A tyrosine on a strand of xanthine phosphoribosyltransferase 2, from Clostridium perfringens, offers its ring to a 64-residue minibinder. Nearby loops and helices complete the site. The structures and binding changes described here are computed predictions, not laboratory observations.

Target sequence: MELLKDKIKKEGRVTEDNILMVDSFLNHQMDVEFFNEVGKEFKDRFKNDQIDKILTIESTGIGLGIITAQYFDNVPVVFGKKIERLPRNKREEVFNSEVYSFTKKTIYNVVVDKKFIKPGEKILIVDDFLANACAVFGLIDVVKQAGAEVVGVGIVIEKGFQSGRAHLEDKGIRVESLVTIDKIEDGEVYFK

Starting binder: MSQFNGLTKEEIREKIKNHMSDRQVAEFDKATLTKDELKYLLWVGQNGSKPVLAPVFKEIVESQ

Predicted starting complex, target first:
Amino acid sequence: MELLKDKIKKEGRVTEDNILMVDSFLNHQMDVEFFNEVGKEFKDRFKNDQIDKILTIESTGIGLGIITAQYFDNVPVVFGKKIERLPRNKREEVFNSEVYSFTKKTIYNVVVDKKFIKPGEKILIVDDFLANACAVFGLIDVVKQAGAEVVGVGIVIEKGFQSGRAHLEDKGIRVESLVTIDKIEDGEVYFK
Amino acid sequence: MSQFNGLTKEEIREKIKNHMSDRQVAEFDKATLTKDELKYLLWVGQNGSKPVLAPVFKEIVESQ
Repeated sequence: MELLKDKIKKEGRVTEDNILMVDSFLNHQMDVEFFNEVGKEFKDRFKNDQIDKILTIESTGIGLGIITAQYFDNVPVVFGKKIERLPRNKREEVFNSEVYSFTKKTIYNVVVDKKFIKPGEKILIVDDFLANACAVFGLIDVVKQAGAEVVGVGIVIEKGFQSGRAHLEDKGIRVESLVTIDKIEDGEVYFK
Repeated sequence: MSQFNGLTKEEIREKIKNHMSDRQVAEFDKATLTKDELKYLLWVGQNGSKPVLAPVFKEIVESQ
């Protein structure tokens, strides 16, 4: 997606540690006009697929999911809630998956109320970044517990130098990334 | 990963080694890892192919 590459070059920044920051338009301040172009691109990538529901994870994924759903006939959006500990009295009410956080170096729970994903539903998973795919695997596990189907995973920015894509493809999961970063070197972002 | 909660860190380490080459084991034995890092690494070893485990271990160590 050339528009996204241009957006990253103009409005993104690279830290001294070679970390791409997109907080100006994607994951802190959200550029709504740009988010509509993202939603159209995901629709183009999945135009031949039946999608009944969009599944994402809090926080950035909620806004991304809502705008994307407008291009998929306004299908419902469901998001996984992140909780550190699942209350015992809630175990029968939710689908639950444990997710490792590279940032926090701990395991947390992704939960979805069971009434919001039904058997046989065709699910599109969306998220802002793909790095290690930890959260994406948590959402896939939730869909599997529900007896629903993962049609694919739509990602805005893939870190192509991390293991997430290889791991998802090893499991036969379709991944559509709008841009893939090959490397970040000397303050520069290189796309694939 | 709750299936590993009843295991000790040493038991988890031994299970992870079943997914590693001898060279990888030597590097792994030198790493200090939390129980949650070890549980995740074992989950990757059991749920991925061998080529996935080595990059994930490197990513965990580099994030420390």

That tyrosine is the target's Y100. Every target residue discussed is numbered 98 or higher, so lower numbers belong to the binder. Each step mutates the baseline, the best design so far, and mutations carry forward only when the baseline changes.

## Step 1: Y40E

Y40, on binder helix 3, rests against target Y100, F102 and C134. What is the net effect of Y40E on binding?

Result: A predicted net loss. The variant cannot be placed reliably on the target, probably because a charged carboxylate replaces a ring on a largely nonpolar patch.

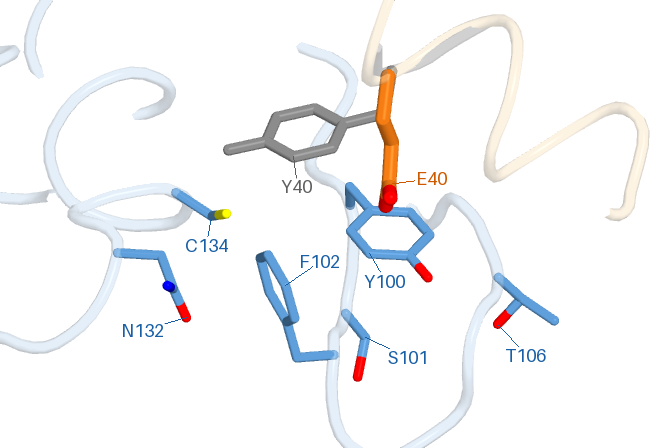
Y40E overlaid on the baseline pose near Y100, F102 and C134, with the old side chain gray, the new one orange and target residues blue. Each close-up shows one of several predicted models, with close polar atoms joined by dashes; the text follows the consensus of the predictions, so the two can differ.

## Step 2: K39Y

Neighboring K39 lies against target I107. Would K39Y hurt how the binder sticks?

Result: Yes, it is predicted to hurt. The binding pose becomes uncertain. A rigid ring may fit beside I107 less easily than lysine's flexible chain.

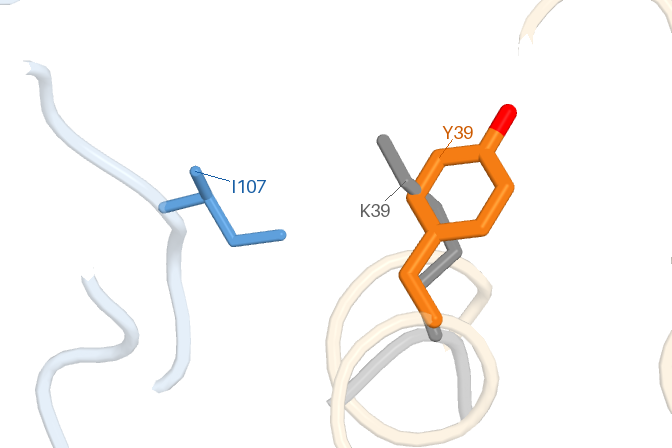
K39Y beside target I107.

## Step 3: W43F

W43, also on helix 3, touches target F137 and H167. Does W43F make a weaker binder?

Result: Not weaker, just about equivalent in the prediction, so the baseline stays. F43 has no steady target contact, and binder S49 loses its backbone hydrogen bond to D170. A new contact between binder Q64 and K105 may compensate.

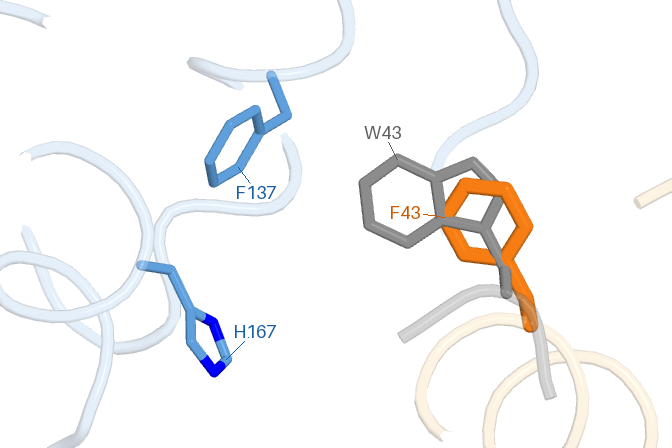
W43F with target F137 and H167.

## Step 4: S63D

On helix 4, the backbone of S63 hydrogen-bonds to target K105. Consider S63D: does it raise, lower or preserve binding?

Result: It roughly preserves predicted binding, and the baseline stands. D63 only grazes K105 despite their opposite charges, while binder E37 gains a hydrogen bond to Y100, perhaps an even trade.

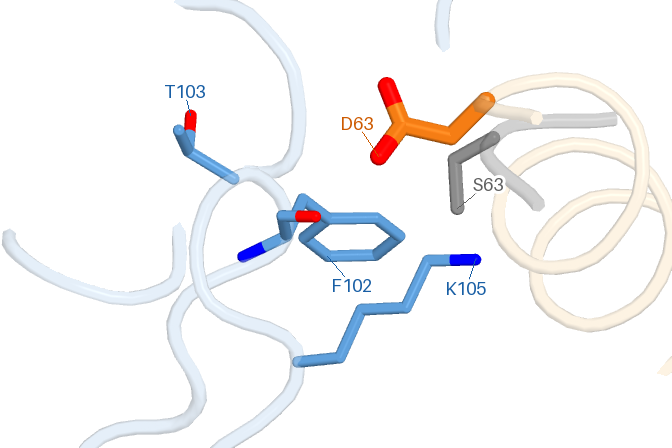
S63D near target F102, T103 and K105.

## Step 5: E37L

E37, on helix 3, leans on target Y100. What net effect does E37L have?

Result: A net loss in computed binding. No dependable pose emerges, so contacts cannot explain it, though branched leucine may fit poorly here.

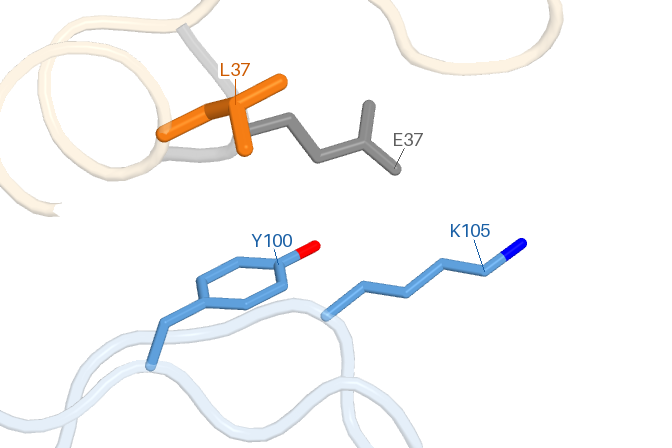
E37L beside target Y100 and K105.

## Step 6: M1Y and V52L

M1 lies across target E98, V99 and I107, its backbone hydrogen-bonded to E98. V52, on helix 4, touches H167. Would M1Y with V52L hurt binding?

Result: Yes, the pair is expected to hurt. The binder's placement becomes unclear. Either larger side chain could crowd the site, but their effects cannot be separated.

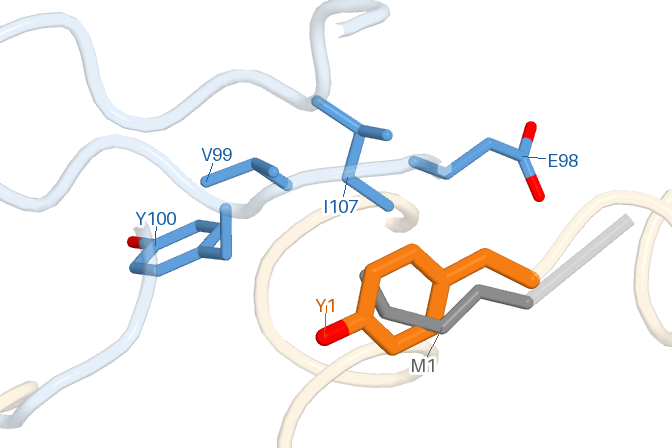
M1Y near target E98, V99, Y100 and I107.

## Step 7: Y40K

The baseline still holds Y40 against target Y100, F102 and C134. Does Y40K weaken the binder?

Result: Yes, it is predicted to be weaker, again without a reliable pose. Since both charges fare badly here, the patch probably prefers an uncharged ring.

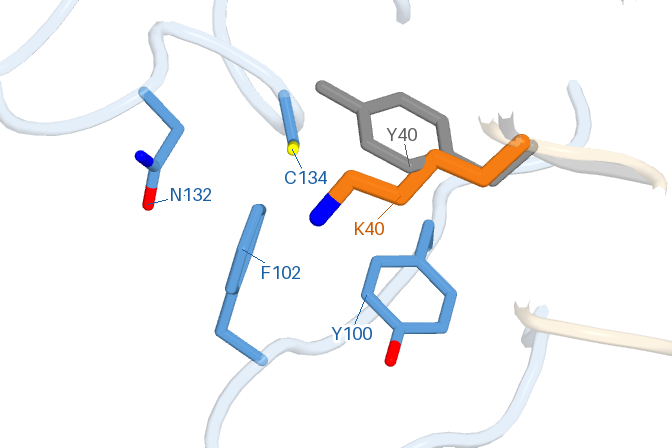
Y40K overlaid on the baseline pose near target Y100, F102 and C134.

## Step 8: T34N and V52I

T34, in a binder loop, only brushes target K105, while V52 meets H167. Do T34N and V52I together raise, lower or preserve binding?

Result: They raise predicted binding greatly, and both enter the baseline. N34 hydrogen-bonds to the K105 backbone, and I52 reaches A166 and D170 as well as H167. The new bond, the broader packing or both could be responsible.

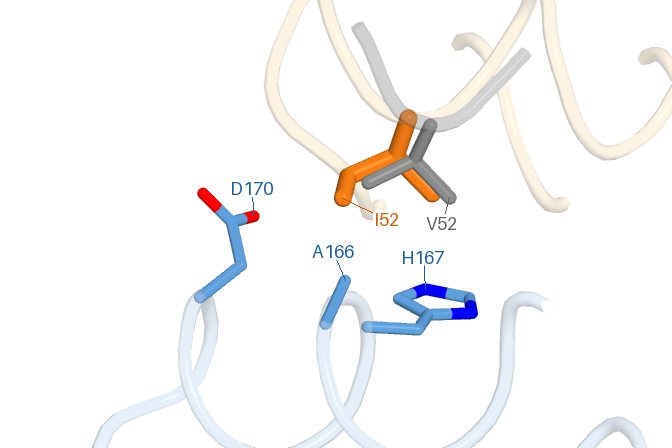
V52I with target A166, H167 and D170.

## Step 9: E59L

E59, on helix 4, hydrogen-bonds to target N132 and to the side chain and backbone of S163. What is the net effect of E59L?

Result: A large loss in predicted binding. L59 settles against F102, and binder I52 loses touch with A166. Leucine's side chain cannot hydrogen-bond, and its packing apparently cannot replace that polar network.

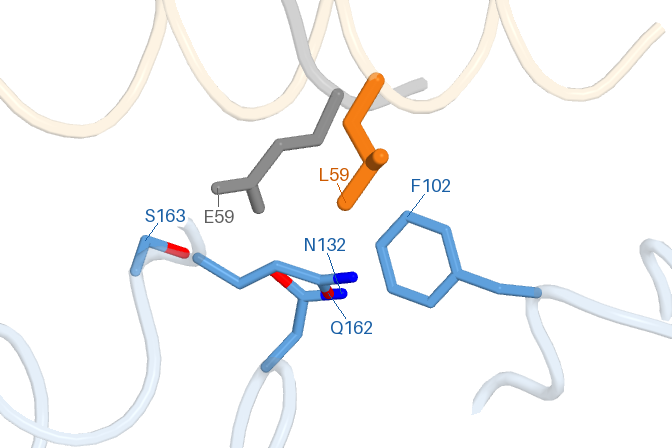
E59L among target F102, N132, Q162 and S163.

## Step 10: E37A

E37 now contacts target Y100 and K105. Would E37A hurt the binder's hold?

Result: No, it is predicted to help greatly, and it joins the baseline. A37 still touches Y100, and binder D36 now reaches that ring too. Given leucine's loss on the earlier baseline, small size probably matters more than simply removing the charge.

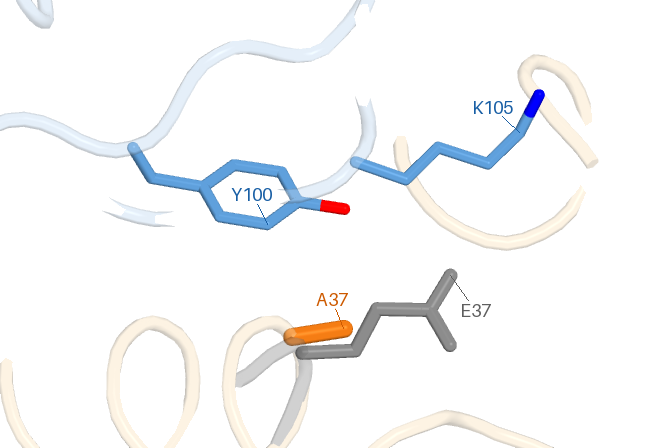
E37A beside target Y100 and K105.

## Step 11: M1Q and D36E

M1 covers target E98, V99 and I107. D36, on helix 3, touches Y100, T106 and I107 and hydrogen-bonds to the I107 backbone. Do M1Q and D36E make a weaker binder?

Result: Yes, far weaker in the prediction. Q1 makes only glancing contact, and the longer E36 keeps the packing but loses the hydrogen bond. Either change could loosen the hold on the target's strands.

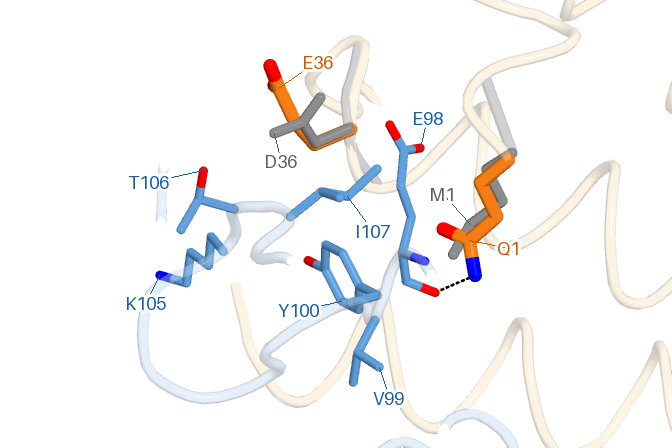
M1Q and D36E near target E98, Y100, T106 and I107.

## Step 12: G48D

G48, in a binder loop, skims target H167 and D170. Consider G48D: does binding rise, fall or hold?

Result: Predicted binding falls sharply. D48 forms a salt bridge with K171 but sits near the like-charged D170. Binder V56 gains contact with H167, while W43 leaves F137 and H167, and D36 leaves Y100. Repulsion, or losing glycine's flexibility, may outweigh the bridge.

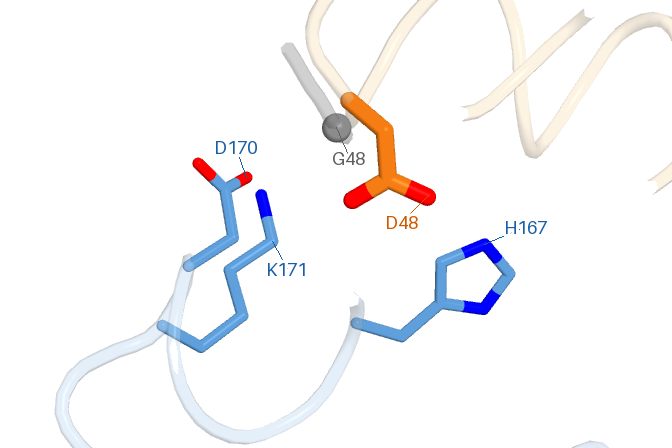
G48D near target H167, D170 and K171.

## Step 13: M1H and V44L

M1 lies along target E98, V99 and I107, and V44, on helix 3, meets H167. What is the net effect of M1H with V44L?

Result: A large net loss in modelled binding. H1 keeps its backbone bond but loses V99, and L44 hardly reaches H167. Binder W43 loses its packing and I52 leaves D170, although I60 gains Y100. The helices may shift, but neither mutation can be blamed alone.

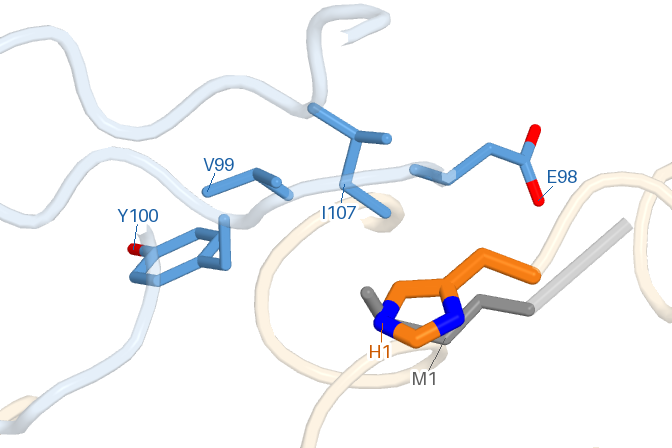
M1H with target E98, V99, Y100 and I107.

## Step 14: M1R

M1 retains its packing and its backbone bond to target E98. Would M1R alone hurt binding?

Result: Yes, it is predicted to hurt. R1 merely grazes E98 despite their opposite charges. Methionine's nonpolar chain probably suits V99 and I107 better.

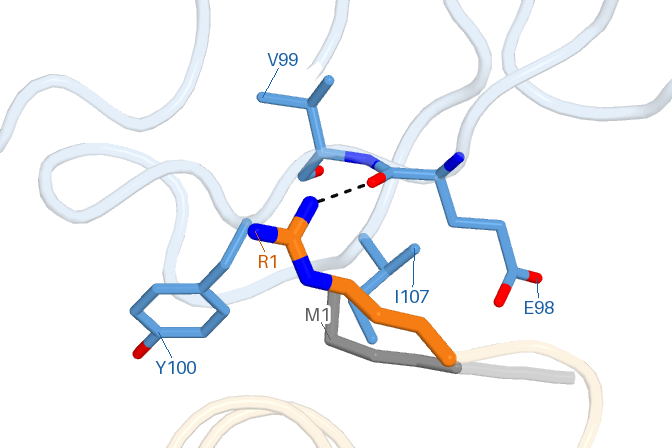
M1R near target E98, V99, Y100 and I107.

## Step 15: Y40F and V56L

Y40 sits against target Y100, F102 and C134, while V56, on helix 4, scarcely meets S163. Do Y40F and V56L weaken the binder?

Result: Yes, computed binding is weaker. F40 keeps the same partners, and L56 only brushes F102, N132 and S163. Binder I60 gains Y100, but D36 loses it and W43 loses its packing. The missing hydroxyl or the bulkier leucine could be the cause.

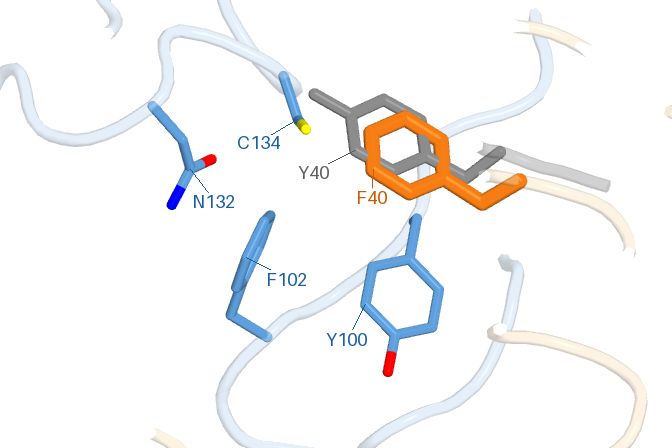
Y40F among target Y100, F102, N132 and C134.

## Step 16: P55K

P55, on helix 4, rests on target S163. Does P55K raise, lower or preserve binding?

Result: It raises predicted binding and joins the baseline. K55 hydrogen-bonds to the F161 backbone and lies along Q162 and S163, so lysine's reach likely helps. Binder N47 moves its backbone hydrogen bond from K171 to H167, and S49 loses a hydrogen bond to D170.

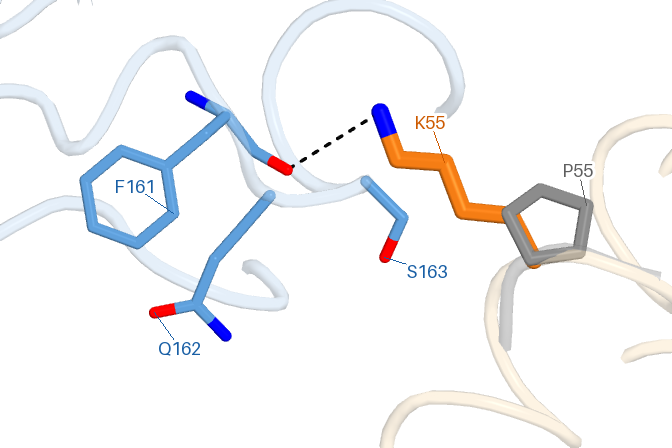
P55K with target F161, Q162 and S163.

## Step 17: D36L

D36 contacts target Y100, T106 and I107 and hydrogen-bonds to the I107 backbone. What net effect does D36L have?

Result: A large predicted loss, with no trustworthy pose. Leucine cannot accept that hydrogen bond. Glutamate also lost it in step 11, suggesting that both polarity and length matter.

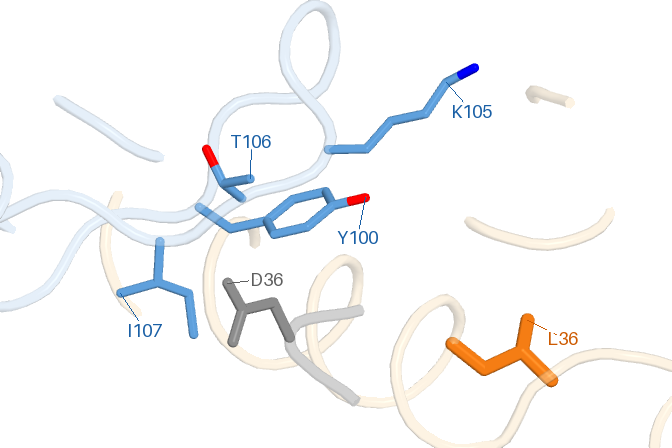
D36L overlaid on the baseline pose near target Y100, T106 and I107.

## What this target wants

The best design carries T34N, E37A, V52I and P55K. It is predicted to bind far better than the start, with a confidently modelled interface.

Final binder: MSQFNGLTKEEIREKIKNHMSDRQVAEFDKATLNKDALKYLLWVGQNGSKPILAKVFKEIVESQ

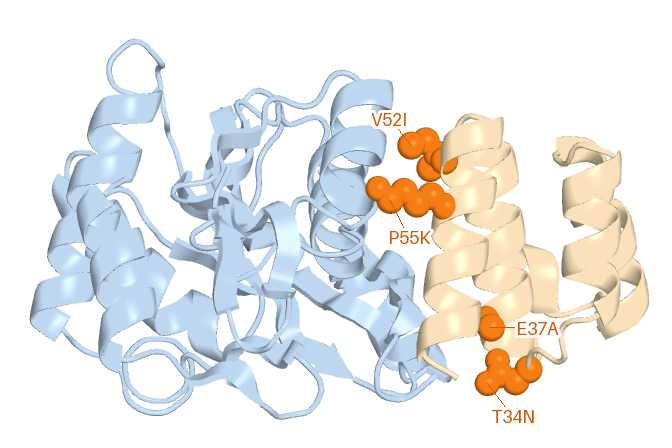
The final complex, with the target pale blue, the binder pale orange and side chains that differ from the start as orange spheres.

Along the target's strands, the predictions favor methionine at binder position 1, a short hydrogen-bonding aspartate at 36, a small residue at 37, lysine over tyrosine at 39, and tyrosine at 40. Toward its loops, they favor polar side chains that reach the backbone: lysine at 55 for F161 and glutamate at 59 for S163, with a further bond to N132. Asparagine at 34 and isoleucine at 52 are favored as a pair, while 43 accepts tryptophan or phenylalanine.

The predictions disfavor charge at 40, arginine at 1, aspartate at 48 beside target D170, and leucine at 36, 37 or 59. On this site, they reward fit and well-placed hydrogen bonds more than added nonpolar bulk.